# Fitting an antibody to a Rhodococcus DUF3263 protein

How does an antibody hold a surface that mixes acids, arginines and exposed hydrophobic side chains? This largely helical site, on a DUF3263 domain-containing protein from an unclassified Rhodococcus, poses that problem: burying its nonpolar patches pays only if nearby polar groups still find partners.

Target sequence: MNDQEQRMIEYASQWMSYGGGDDEILAEFGLTPEQFYRRLLHLVSTPRVGGPNAKARGQLGRFSSKKVAAYATLRTAPIRR

Starting antibody Fv: VH: EVQLVQSGPELKKPGASVKVSCKASGYNFTKGAINWVRQAPGQGLEWMGWIDTKKGEPTYADDFKGRFVFSLDTSVSTAYLQISSLKAEDTAVYYCERIYHQYNWGQGTLVTVSS VL: DIQVTQSPSSLSASVGDRVTITCITSTDELSEANWYQQKPGKVPKLLISGTSILEPGVPSRFSGSGSGTDFTLTISSLQPEDVATYYCLQNYFKTYTFGQGTKVEIK

Computed backbone of the complex, before any changes:
Amino acid sequence: MNDQEQRMIEYASQWMSYGGGDDEILAEFGLTPEQFYRRLLHLVSTPRVGGPNAKARGQLGRFSSKKVAAYATLRTAPIRR
Amino acid sequence: EVQLVQSGPELKKPGASVKVSCKASGYNFTKGAINWVRQAPGQGLEWMGWIDTKKGEPTYADDFKGRFVFSLDTSVSTAYLQISSLKAEDTAVYYCERIYHQYNWGQGTLVTVSS
Amino acid sequence: DIQVTQSPSSLSASVGDRVTITCITSTDELSEANWYQQKPGKVPKLLISGTSILEPGVPSRFSGSGSGTDFTLTISSLQPEDVATYYCLQNYFKTYTFGQGTKVEIK
């Protein structure tokens, strides 16, 4: 797992209990929030050397999956704040 | 009704500078980013880089580090591309593209650099 | 440094044909492909984001697939209005790269 992938996991873990740090994701990672959570979901779908344990992967996976679904809905909706 | 309206065509001599504007409307400009994309005549699309519109931090593709500067004026919801020391190979259509929940393109700005 | 190679660089097909365009990238993890259509004299238009997500208003004959380093745009039944150049765009964090494009023509 490379430094940017570890940074993604650390960022999501830090902000997950606050609903996520979504407003800063583009500036921090160059990814839209939807892209970020799709990549995070992929990252935590399998064990990786130096990666999060099974409990953390489960939490991050569920959180990321919900975010992907939410952003997919917003992508097709009229523009709001 | 998201719109990105770019400034008009430019005709410049080598060594001059140009500033292309991209005015956004219909959304909160401080959310997302603006991509800049170049297309030389008869050629493909080239990603030049992007600028995040909240912090105003640019990221440049390697070939565009130097004479190319991205900037913003959030008071008028406008992104700018400035090219200094223009060369003939800078002749191209320059596009801005919004990146966030939805993707929107400006109409393009033709910059012609000719002696 | 991301390299993106599209194939073929051009193709000619008949109305109703299935057309497949491929995009191969030098990065193998967490890549996604966006697909753009540019008709002659027009601005580019996003067809597919996130590898397989069809953008609103895009005909269902367009589809995208792939993972890792290999991505595919498919037109299930080519129509005359699909004459265009197609580009894949790949991004890996703050680095974005277009493929060279694939010009699609009708025989």

All structures and binding outcomes here are in silico predictions, not measurements. Each mutant is compared with the parent, the best design so far, and numbering runs sequentially along each chain.

## 1. Heavy K31R

Heavy K31, in CDR-H1, only grazes target D23. Compared with the parent, K31R is predicted to preserve affinity.

The arginine forms a salt bridge with D23, while light L30 loses target L43. An exposed ion pair competes with water, which may explain the lack of gain. The parent stays.

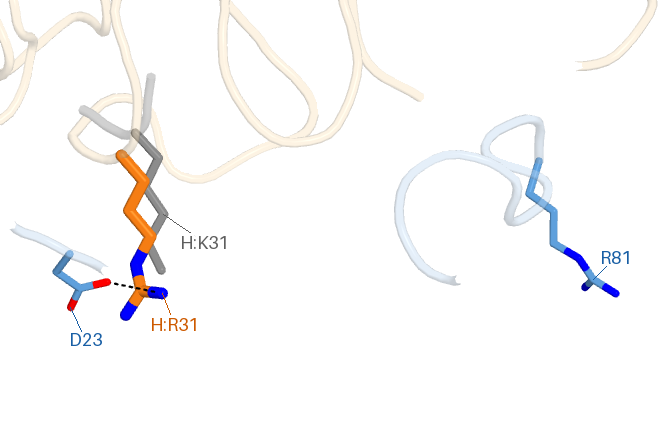
Heavy K31R near target D23 and R81, with the old side chain gray, the new one orange and target residues blue. Each close-up shows one of several predicted models, with close polar atoms joined by dashes; the text goes by what most predictions agree on, which may be fewer bonds.

## 2. Heavy K55I with light L30Q, N91Y and F93I

Heavy K55 forms salt bridges with target E24 and E28. Light L30 lies against target E5, R39, H42 and L43, light N91 hydrogen-bonds to target Q35 and R39, and light F93 covers target Q4, M8, F29 and L31. The mutant's predicted affinity decreases.

Both salt bridges vanish, light Q30 makes only glancing contact, and light I93 misses L31. Light Y91 reaches L31 and keeps the Q35 bond, apparently too little compensation. The swaps are dropped.

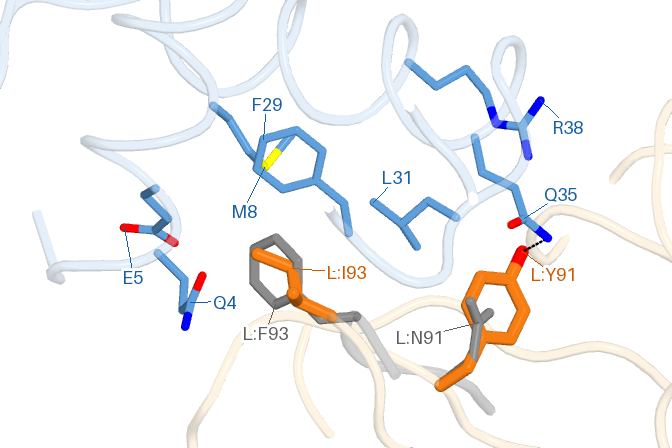
Light F93I and N91Y with target M8, F29, L31 and Q35.

## 3. Heavy Q102R with light Y96R

Heavy Q102, in CDR-H3, brushes target R75 and I79, and light Y96 hydrogen-bonds to the backbone of target G30. The pair appears to improve predicted binding.

Heavy R102 bonds to the backbone of R75 and A77 and rests against I79, while light R96 keeps the G30 bond. Arginine suits the free carbonyls where a helix ends, making R102 the likelier contributor, though neither swap is tested alone. Both carry forward.

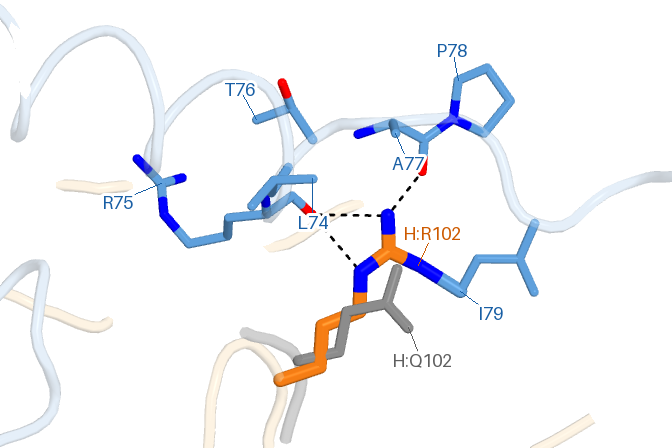
Heavy Q102R beside target R75, A77 and I79.

## 4. Heavy G32H with light F93Y

Heavy G32 skims target L26, and light F93 occupies the patch around target M8 and F29. Versus the parent, this mutant is probably the weaker binder in the model.

The histidine adds no real contact, and the tyrosine loses F29. Heavy K55 also loses its bridge to target E24. Either added bulk or a hydroxyl near nonpolar residues could be responsible. The parent stays.

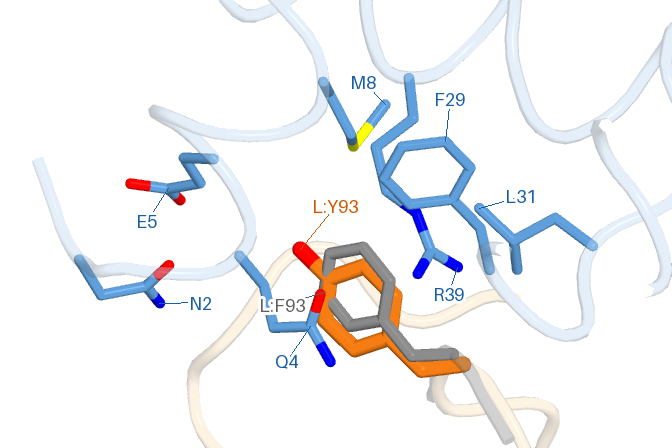
Light F93Y among target Q4, M8, F29 and L31.

## 5. Heavy D52Y and R102E with light N91H and F93L

Heavy D52 touches target A27, and heavy R102 bonds to the target backbone at R75 and A77. Light N91 bonds to target R39, and light F93 covers the M8 patch. Together, the swaps are predicted to reduce affinity sharply.

The model finds no reliable complex, so new contacts cannot be read. Glutamate cannot donate arginine's hydrogen bonds, one plausible cause among several. None is kept.

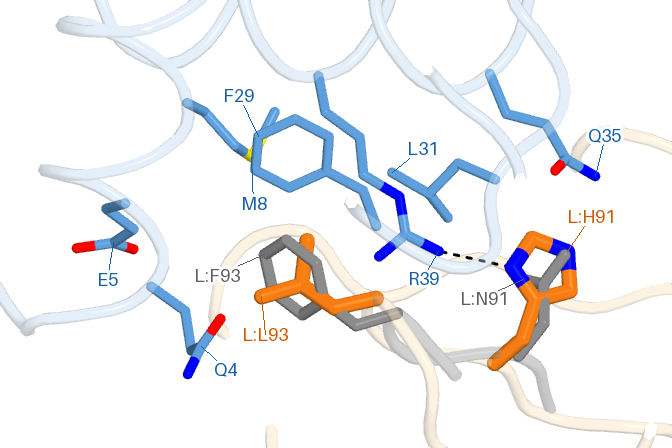
Light F93L and N91H with target M8, F29, Q35 and R39.

## 6. Heavy Y103F with light E29P, G50S and F93W

Heavy Y103 grazes target T32 and Q35, light E29 has no lasting contact, light G50 brushes target R38, and light F93 fills its usual patch. Predicted affinity is maintained.

The tryptophan extends to target E5 and R39, while the other three stay peripheral. Light E32 loses its salt bridge with R38, perhaps offsetting the wider coverage. The parent stays.

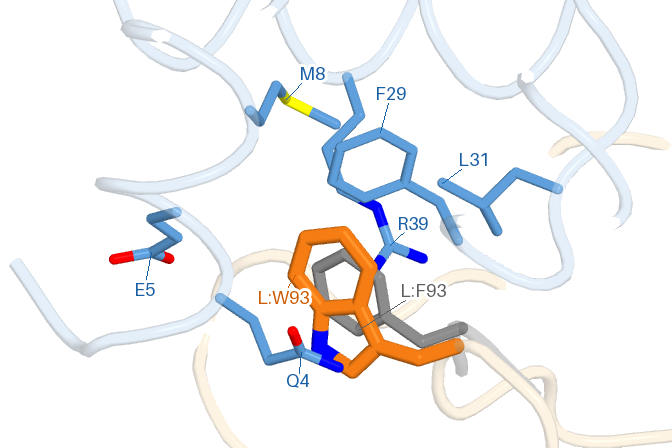
Light F93W with target E5, M8, F29 and R39.

## 7. Heavy Y100N

Heavy Y100 makes only faint contact with target T32 in this parent. Y100N appears to have no effect on predicted binding.

Asparagine grazes T32 just as lightly, suggesting that the ring contributes little. The swap is not adopted.

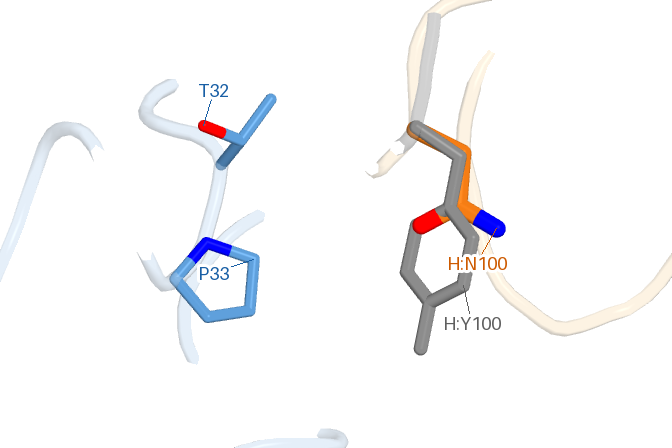
Heavy Y100N beside target T32 and P33.

## 8. Light F93G

Light F93, in CDR-L3, lies against target Q4, M8, F29 and L31. Versus the parent, F93G is predicted to be an equally good binder.

Glycine merely brushes target F29 and G30, but contacts shift elsewhere. Heavy I99 meets target L26, and light L30 and S31 gain target Q4 and R39 respectively, while CDR-H2 loosens around target A27 and G30. This resettling may compensate for the missing ring. The parent keeps F93.

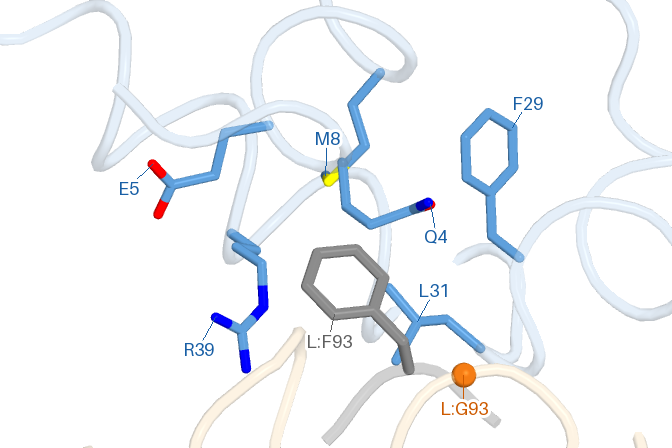
Light F93G facing target Q4, M8, F29 and L31.

## 9. Heavy K55R and Y100D with light G50L and F93V

Heavy K55 pairs with target E24 and E28, and light F93 covers the M8 patch. Heavy Y100 and light G50 only skim target T32 and R38, respectively. This combination is predicted to reduce affinity greatly.

No trustworthy binding arrangement emerges. Leucine might crowd R38, or aspartate might be poorly placed, but there are no contacts to settle it. All four are discarded.

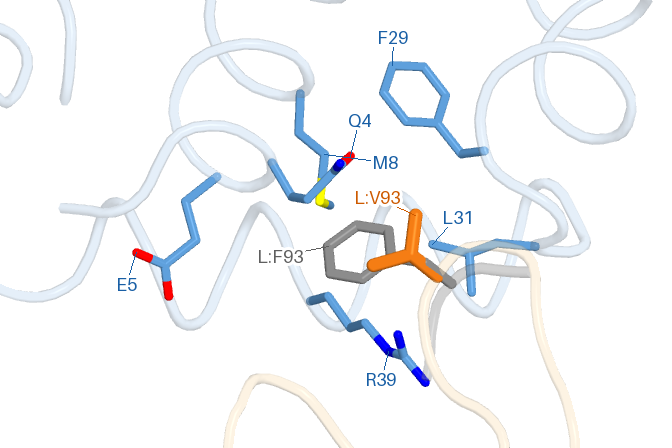
Light F93V with target M8, F29 and L31.

## 10. Heavy R102V with light Y92L

Heavy R102 bonds to the backbone of target R75 and A77, and light Y92 hydrogen-bonds to target N2. The mutant's computed affinity falls.

The valine has no steady contact, the leucine only grazes target R39, and light E32 loses its bridge to target R38. Removing hydrogen-bonding side chains at two separate sites probably explains the decline. The parent stays.

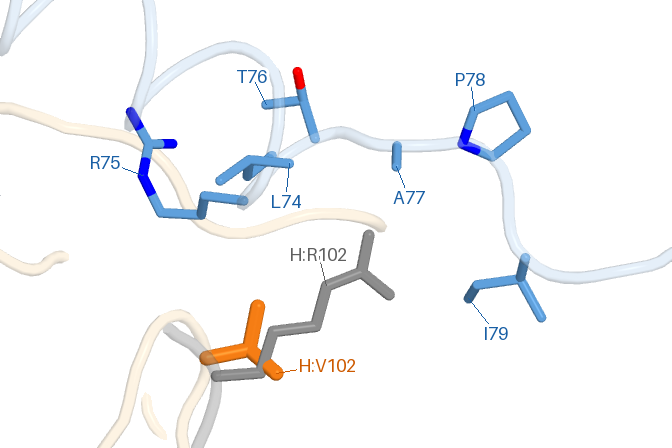
Heavy R102V near target R75, A77 and I79.

## 11. Heavy Y100L with light N91L, F93L and K94N

Heavy Y100 brushes target T32, light N91 bonds to target R39, and light F93 covers the M8 patch. Light K94 bonds to the backbone of target A27 and F29. These swaps appear to impair predicted binding severely.

The model cannot place the antibody with confidence. Three changes within CDR-L3 may disturb both its shape and its polar contacts. None carries forward.

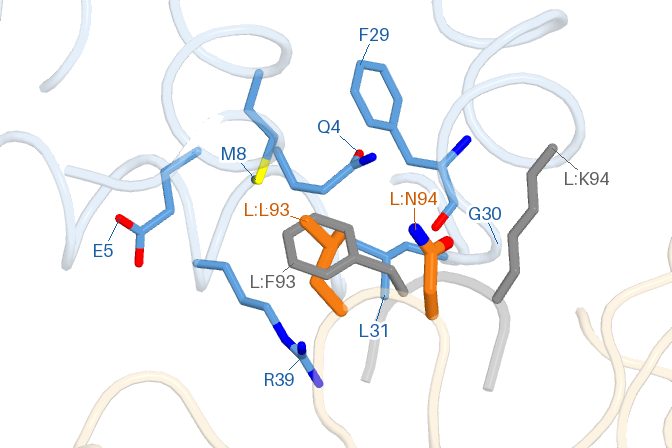
Light F93L and K94N with target M8, F29, G30 and L31.

## 12. Heavy H101V

Heavy H101 rests against target Y71 and L74. Versus the parent, H101V is probably the stronger binder in the model.

Valine keeps both contacts and adds target R75, and heavy Y100 now meets target P33. A compact nonpolar side chain likely fits this hydrophobic surface better than a polar imidazole. This mutant becomes the parent.

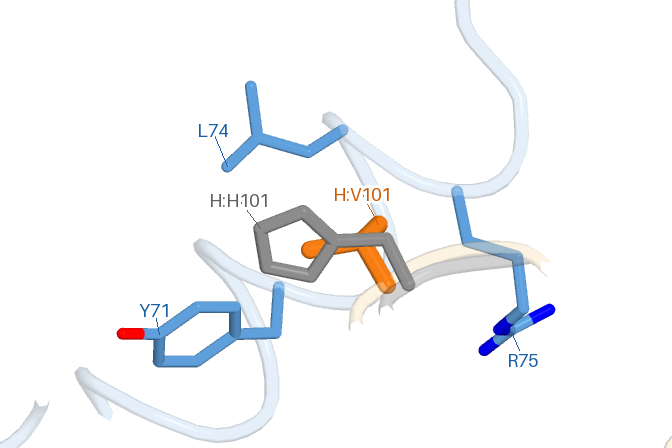
Heavy H101V against target Y71, L74 and R75.

## 13. Heavy V101L with light F93L

Heavy V101 contacts target Y71, L74 and R75, and light F93 contacts target Q4, M8, F29 and L31. The two swaps are predicted to reduce affinity markedly.

Heavy L101 retains only Y71, and light L93 only Q4. Both remain hydrophobic, so shape is the likely problem, though the blame cannot be divided. The parent stays.

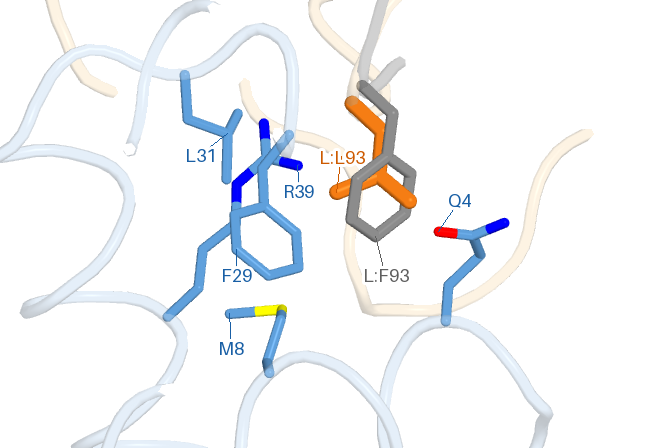
Light F93L with target Q4, M8, F29 and L31.

## 14. Light L30I, S31Q, A33V and N91T

Light L30 touches target E5, R39 and L43, light S31 and A33 have no lasting contacts, and light N91 bonds to target Q35 and R39. The mutant's predicted affinity increases.

Light Q31 bonds to the backbone of target R38 and lies against R39 and target H42, while light I30 only grazes R39. Light T91 keeps the Q35 bond, V33 stays out of contact, and light F93 gains R39. Glutamine's reach may drive the gain, but no swap is isolated. All four carry forward.

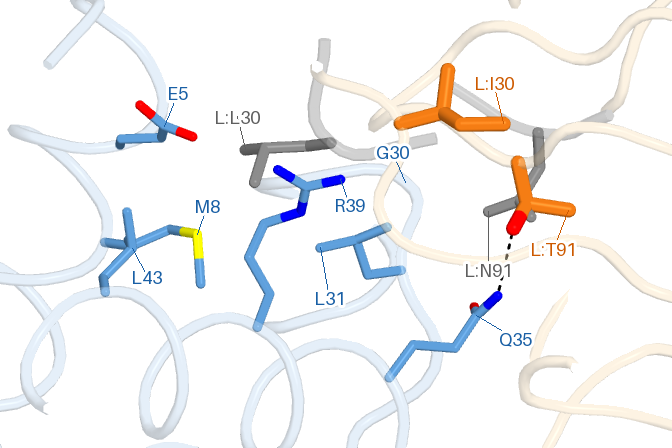
Light L30I and N91T with target E5, Q35, R39 and L43.

## 15. Heavy R102K with light F93T

Heavy R102 now bonds to the backbone of target L74, R75 and A77, and light F93 spans the M8 patch and target R39. The pair appears to impair predicted binding greatly.

Of those backbone bonds, lysine keeps only the one to A77. Threonine just skims the patch, and light Y92 loses target N2. Since glycine is tolerated at light 93 in an earlier parent, the missing guanidinium is a strong suspect, although threonine may also interfere. Neither is kept.

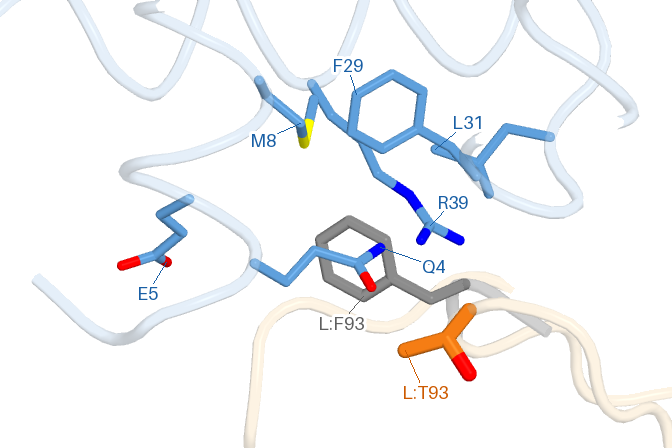
Light F93T facing target Q4, F29, L31 and R39.

## What this target wants

The best design is mutant 14, predicted to bind far better than the start. It carries heavy H101V and Q102R with light L30I, S31Q, A33V, N91T and Y96R.

Final sequence: VH: EVQLVQSGPELKKPGASVKVSCKASGYNFTKGAINWVRQAPGQGLEWMGWIDTKKGEPTYADDFKGRFVFSLDTSVSTAYLQISSLKAEDTAVYYCERIYVRYNWGQGTLVTVSS VL: DIQVTQSPSSLSASVGDRVTITCITSTDEIQEVNWYQQKPGKVPKLLISGTSILEPGVPSRFSGSGSGTDFTLTISSLQPEDVATYYCLQTYFKTRTFGQGTKVEIK

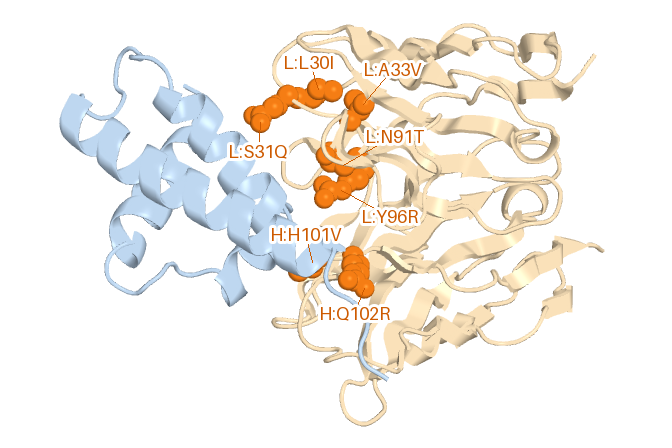
The final complex, with the target pale blue, the binder pale orange and side chains that differ from the start as orange spheres.

In CDR-H3, the predictions favor compact, nonpolar valine at heavy 101 against target Y71 and L74, the only gain traced to a single swap. Beside it, they favor arginine at heavy 102, whose several hydrogen-bond donors suit the target backbone from L74 to A77.

The favored design meets target D23, E24 and E28 with heavy K31, K54 and K55, and target R38 with light E32. Polar side chains at light 31, 91, 92, 94 and 96 supply hydrogen bonds, several to the target backbone. Phenylalanine at light 93 covers target M8 and F29, although glycine alone, or tryptophan alongside other swaps, is predicted to do about as well.

The predictions argue against replacing heavy R102, even with lysine, lengthening heavy V101, or removing several polar contacts at once. Midsized aliphatic residues at light 93 also appear only in poorer mutants. These warnings all come from combined swaps, so each remains an inference.